A phage head-tail adaptor poses an awkward chemical problem at the site considered here. Long, charged arginines and lysines lie among small hydroxyl groups, exposed backbone and scattered hydrocarbon side chains, and a partner must compensate for the water it displaces from them.

Target sequence: MRLIERVAFDELVGGGDSFGGKDKEPIERFSTRAEFTYLRGGEKVQAGRLSGTQAIVATVRKSVSTAVIGTDGTTRWQLRDIGKGTVYNIRAVEPNREKPRQYLDFICESGT

Starting design, a helical minibinder of 64 residues: SDEIIDKFFDEAYDIAEEKGSKKLQIFLQKLEDLDLDILDEIFDNPKLFKELKEIAEEVLKEDQ

This is the structural model for those sequences.
């Protein structure tokens, strides 16, 4: 693994049982190093327009902080690329296929 | 220095798995949880990096 990217995990707080009146607020809780794998088909060019979402797998080494992000917690967190400022929604968290005891894979999507 | 950090962790986790050391595994997870600036300072300073390696070896011995 080559963890050359810097990412922040923001907890999405607030919103409770609101009916769409107020969005959750991101609060940065911790940052770590990650490897990005860009998924094909995350971007589309159509009739001279760039259309679509950017999909990635963000691979991070397990830590005390990442252990609190489970499958039912993915809607409570977002992943932010510190260098570029891109914010990703976390769609899934999985043990890494090759080294499941050492790494976590965050399946992420962003909008344009 | 990202290559140095990655090499240290990958080798240490491989050793922890081979030796069955849960204490070393937990130590590495706590080490990974340090702020990025602190990690960079440790791995960029040869004296601190040497001390880190000595601590990791001591943690491993406690499980052996």
């Amino acid at each position: 693994m080559r963890l050359i990217e810097r990412v922040a995990f923001d907890e999405l707080v607030g919103g409770g049982d609101s009916f769409g009146g107020k969005d959750k607020e991101p609060i940065e809780r911790f940052s770590t190093r990650a490897e990005f794998t860009y998924l094909r088909g995350g971007e589309k060019v159509q009739a001279g327009r760039l259309s679509g979402t950017q999909a990635i797998v963000a691979t991070v080494r397990k830590s005390v902080s990442t252990a609190v992000i489970g499958t039912d917690g993915t809607t409570r967190w977002q992943l932010r690329d510190i260098g570029k400022g891109t914010v990703y929604n976390i769609r899934a968290v999985e043990p890494n296929r090759e080294k499941p005891r050492q790494y976590l894979d965050f399946i992420c999507e962003s909008g344009t | 220095s990202d290559e140095i950090i990655d090499k240290f962790f990958d080798e240490a986790y491989d050793i922890a798995e081979e030796k069955g050391s849960k204490k070393l595994q937990i130590f590495l997870q706590k080490l990974e949880d340090l702020d990025l600036d602190i990690l960079d300072e440790i791995f960029d300073n040869p004296k601190l990096f040497k001390e880190l390696k000595e601590i990791a070896e001591e943690v491993l011995k406690e499980d052996q």

All structures and outcomes here were predicted computationally, not observed in experiments. Each variant was made from, and compared with, the best design so far, called the reference.

## Y13K and D33N

Binder Y13, in helix 1, rested against target R61 and Q102, while D33, in helix 2, touched target V64 and hydrogen-bonded to S65. Changing both brought a predicted loss, with no reliable placement of the binder. Losing the ring, the negative charge or both may have been responsible.

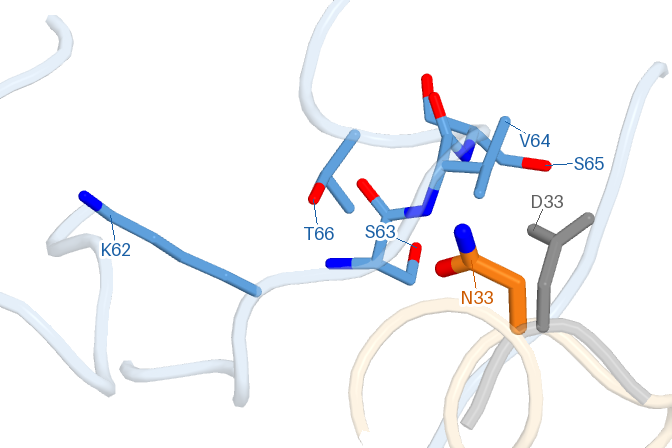
D33N overlaid on the reference pose near target V64 and S65, with the old side chain gray, the new orange and target residues blue. These views use one predicted model apiece and draw its polar contacts as dashes; the discussion ignores those that don't recur across predictions.

## F9Q, Y13R and E32R

All three original residues touched target R61, with helix 2's E32 forming a salt bridge. The variant was predicted to bind worse, and its position was uncertain. The added arginines probably faced repulsion.

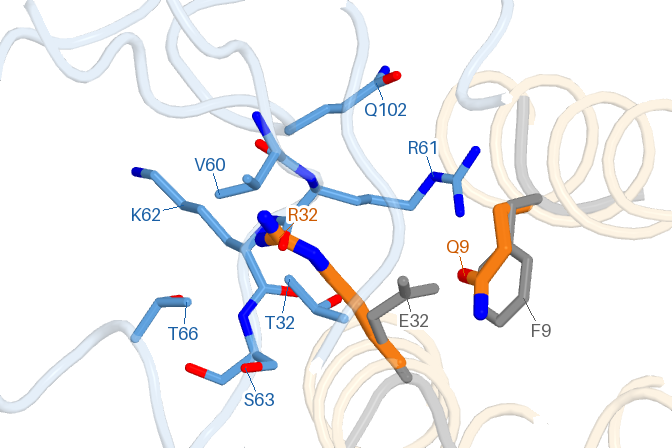
E32R and F9Q overlaid on the reference pose near target R61 and S63.

## D6G, D10E and E32Q

In helix 1, D6 paired with target R33 and R61 and hydrogen-bonded to the L3 backbone, while D10 bonded to target Y103. Binder E32 also paired with R61. A predicted loss followed, without a dependable complex. Glycine may have sacrificed both contacts and helix stability.

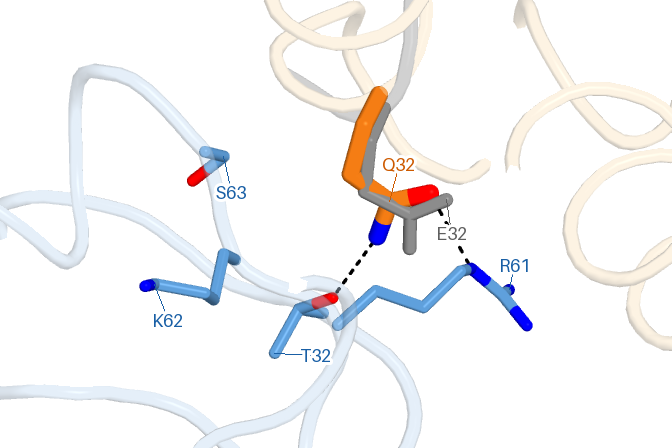
E32Q beside target T32, R61 and S63.

## D6P, E17R and Q25S

Binder D6 held target L3, R33 and R61, E17 paired with target R101, and Q25 had no steady partner. The changes were predicted to diminish binding and left the geometry unresolved. Proline within a helix and charge reversal beside arginine were both plausible causes.

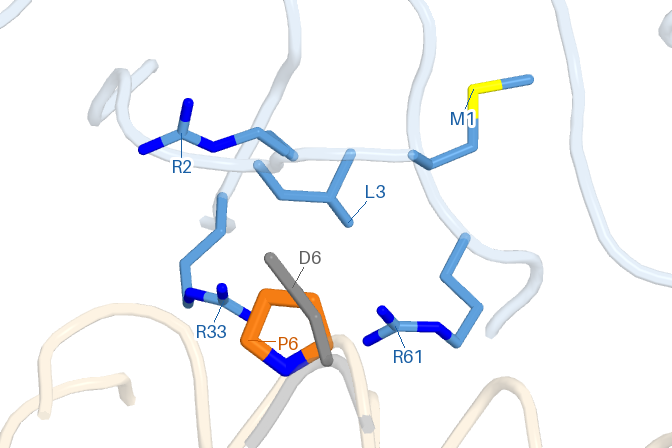
D6P overlaid on the reference pose near target L3, R33 and R61.

## E32Q and L36F

Binder E32 paired with target R61, and L36, in helix 3, lay across target R6, S31, T32 and R33. This variant gave a predicted gain and became the reference. Q32 hydrogen-bonded to target T32 and R61, while F36 kept leucine's contacts and reached target I82, suggesting that the ring covered this patch more fully.

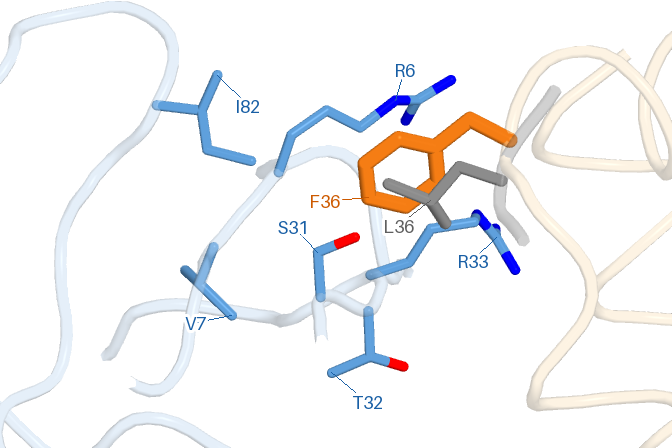
L36F among target R6, S31, T32, R33 and I82.

## F9D, D14S and Q29F

Binder F9 leaned on target R61, D14 hydrogen-bonded to target Q102, and Q29 touched target S63. The predicted loss was large, and no convincing arrangement emerged. Perhaps an acid could not replace the ring's packing, even beside arginine.

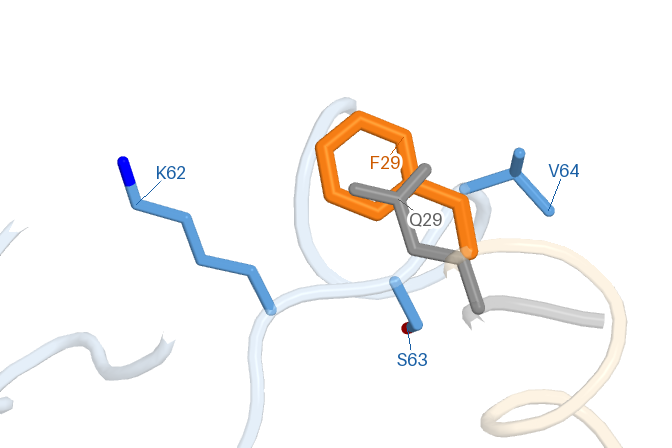
Q29F near target K62, S63 and V64.

## Y13D, Q32Y, D33E and F36E

Binder Y13 and Q32 met target R61, D33 bonded to target residues S63 to S65, and F36 covered the target's I82 patch. Binding was predicted to be far worse. New contacts could not be assigned, but replacing two rings with acids probably removed useful packing.

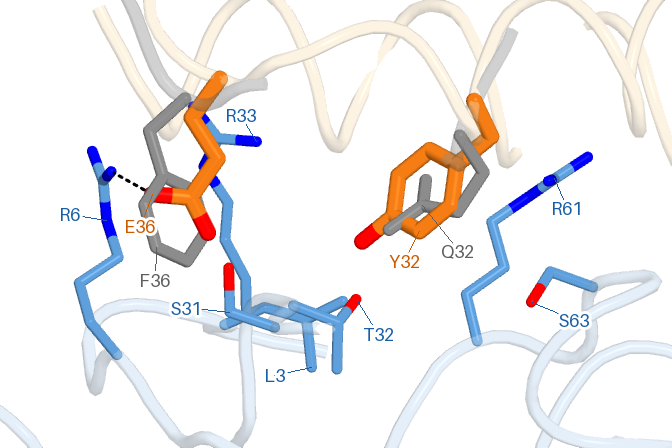
F36E and Q32Y near target R6, T32, R33 and R61.

## D2F and D6W

Binder D2 formed salt bridges with target R6 and R33, and D6 with target R33 and R61. A large predicted loss resulted, with no trustworthy placement. The bulky, neutral rings presumably could not stand in for those ion pairs.

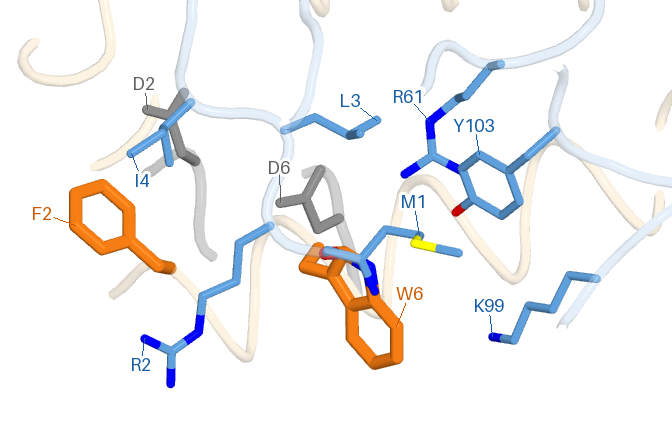
D6W and D2F near target L3, I4 and R61.

## D10Y, Q32M and D33M

The original residues made polar contacts: D10 with target R61 and Y103, Q32 with target T32 and R61, and D33 with target S63 to S65. The changes were predicted to diminish binding greatly, leaving the interface undefined. Methionine's poor hydrogen bonding may have contributed.

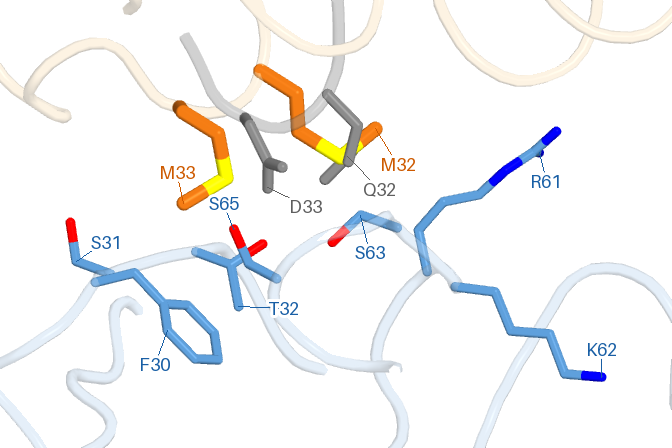
D33M and Q32M near target T32, R61, S63 and S65.

## D2P, F9I and D14S

Along helix 1, D2 paired with target R6 and R33, F9 touched target R61, and D14 bonded to target Q102. The variant was predicted to bind far worse and could not be positioned reliably. Removing two acids and a ring plausibly weakened both attraction and packing.

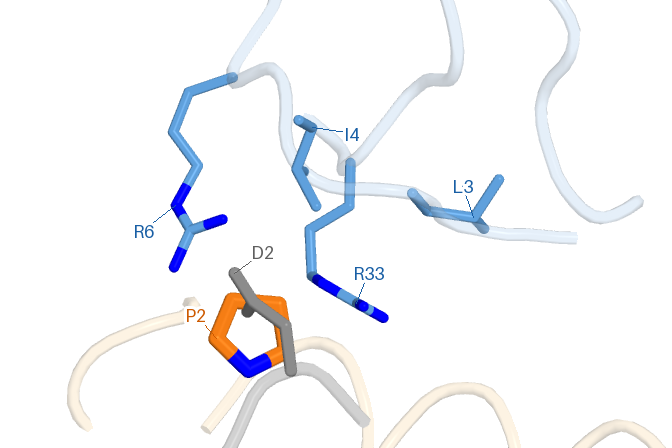
D2P overlaid on the reference pose near target I4, R6 and R33.

## D2Q, D10N, D33N and D40E

Binder D2 and D10 paired with target arginines, D33 bonded to target serines, and D40 grazed target R6. The outcome was a large predicted loss with uncertain geometry. Since amides can still hydrogen-bond, the missing negative charge was a likely cause.

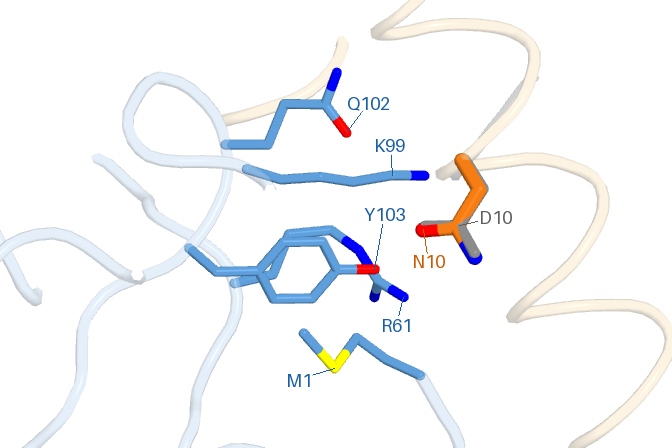
D10N overlaid on the reference pose near target R61, K99 and Y103.

## E17P and F36L

Binder E17 lay against target R101, and F36 reached target I82. Together the changes gave a predicted loss. P17 only brushed R101 and L36 fell short of I82, although binder D40 gained a salt bridge to target R6. Reduced packing or a distorted helix could explain the result.

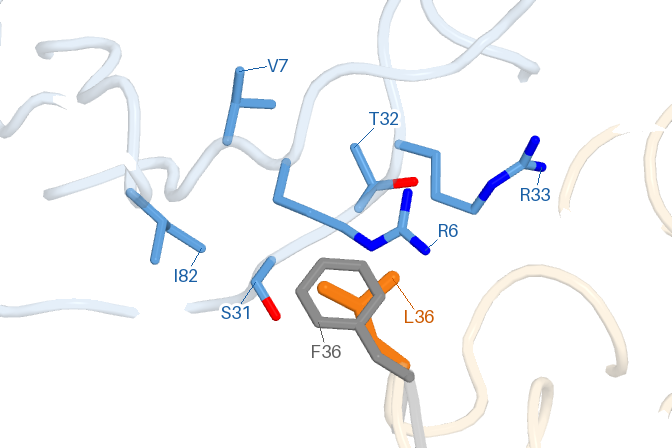
F36L beside target R6, R33 and I82.

## A12V, Y13F and N45D

Binder Y13 touched target R61 and Q102 and bonded to the K62 backbone. Neither A12 nor the loop residue N45 had steady target contacts. The changes were predicted to boost binding greatly, and all three entered the reference.

F13 lay against target R101 and Q102, while V12 and D45 still lacked partners. Binder F9 gained a backbone hydrogen bond with target Q102. Target R33 gained a salt bridge to binder D40 but lost contacts involving D2, I5 and D6. Removing the hydroxyl may have let helix 1 resettle, though no change was tested alone.

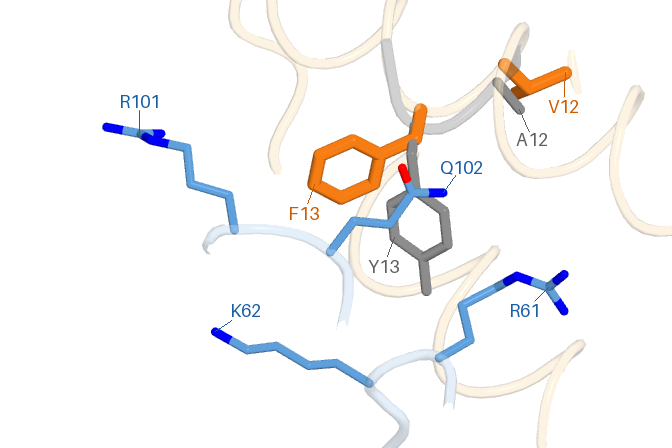
Y13F and A12V with target R61, K62, R101 and Q102.

## F13E and F36E

Binder F13 rested on target R101 and Q102, and F36 on the patch spanning target R6, R33 and I82. The predicted loss was large, and no credible complex formed. Negative charge apparently could not replace ring packing at one or both positions.

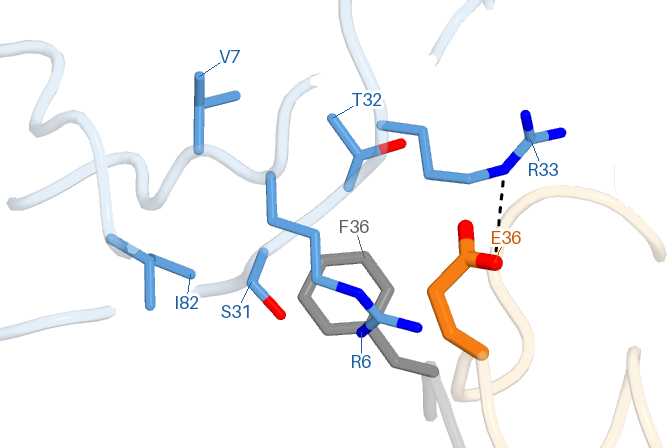
F36E near target R6, R33 and I82.

## I26M, Q29F, K30M and Q32E

In helix 2, I26 had no steady partner, Q29 touched target S63, K30 grazed target V64, and Q32 bonded to target T32 and R61. Predicted to bind better, this variant became the reference.

F29 packed against target K62 and S63 and made a backbone-to-backbone hydrogen bond with V64, which lost its bond to binder D33. E32 regained the salt bridge to target R61, and both methionines merely brushed V64. Packing and charge probably helped. Q29F had also appeared in a predicted loss, a reminder that grouped changes can mask one another.

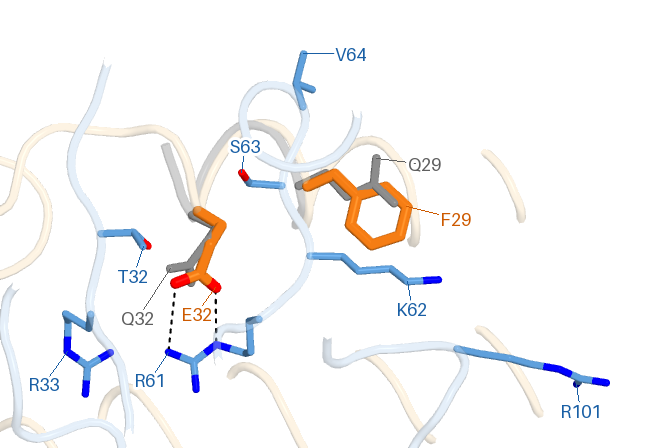
Q32E and Q29F beside target R61, K62, S63 and V64.

## F13L and E17D

Binder F13 contacted target R101 and Q102, and E17 formed a salt bridge with R101. Binding was predicted to be far worse. L13 kept only Q102, while D17 touched R101 and bonded to Q102 without the salt bridge. Binder F9 also lost its backbone bond. Shape and reach seemed to matter even when chemical class was preserved.

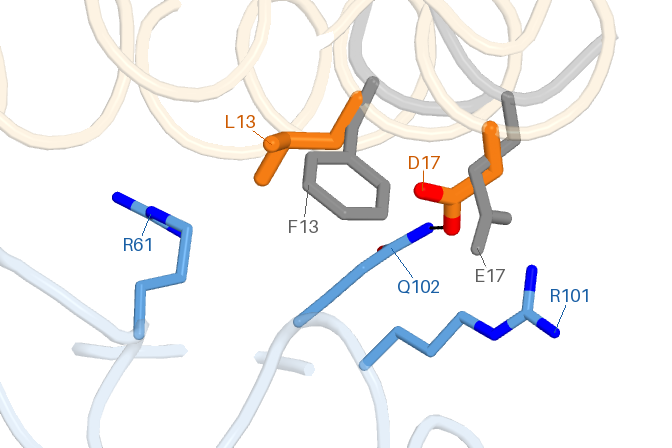
F13L and E17D near target R61, R101 and Q102.

## D2T, I5M, D10K and M26R

Binder D2 paired with target R33, and D10 engaged target K99, Q102 and Y103, while I5 and M26 made only glancing contacts. A large predicted loss came with a different binding orientation. K10 now lay against target T32, T2 grazed target K62, and M5 and R26 had no steady partners. Added positive charge probably disfavored the earlier arrangement.

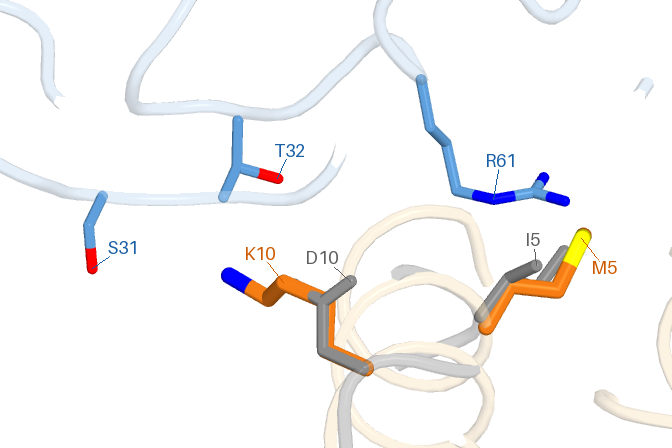
D10K and I5M near target S31, T32 and R61, with the reference overlaid on the new pose.

## What the predictions favored

The best design was the I26M, Q29F, K30M and Q32E variant, predicted to bind far better than the start. It retained A12V, Y13F, L36F and N45D, with position 32 back at glutamate.

Final sequence: SDEIIDKFFDEVFDIAEEKGSKKLQMFLFMLEDLDFDILDEIFDDPKLFKELKEIAEEVLKEDQ

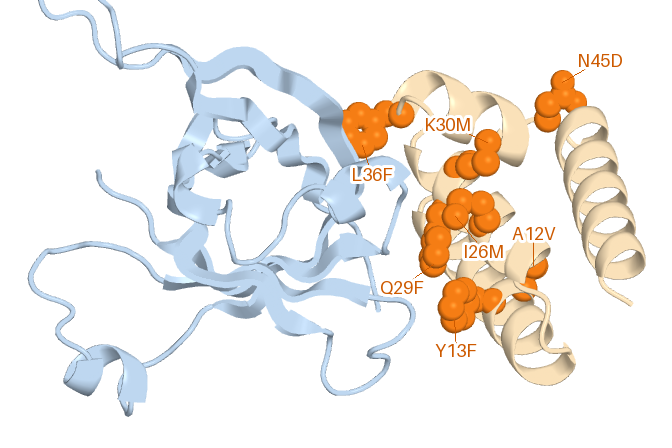
The final complex, with the target pale blue, the binder pale orange and side chains that differ from the start as orange spheres.

The predictions favored acids facing the target's basic groups: binder D2 at R33, D6 and E32 at R61, D10 at K99, and E17 at R101. Binder D33 supplied hydrogen bonds to target S63 and S65, and position 32 also accommodated glutamine.

Among these acids they favored phenylalanines, whose flat faces suit arginine and lysine side chains: F9 on target R61, F13 on R101 and Q102, F29 on K62 and S63, and F36 on the patch reaching I82.

Although changes were always grouped, the predictions argued against adding positive charge to this face, neutralizing several acids, trading rings for acids, shortening positions 13 and 17, or placing proline in helix 1.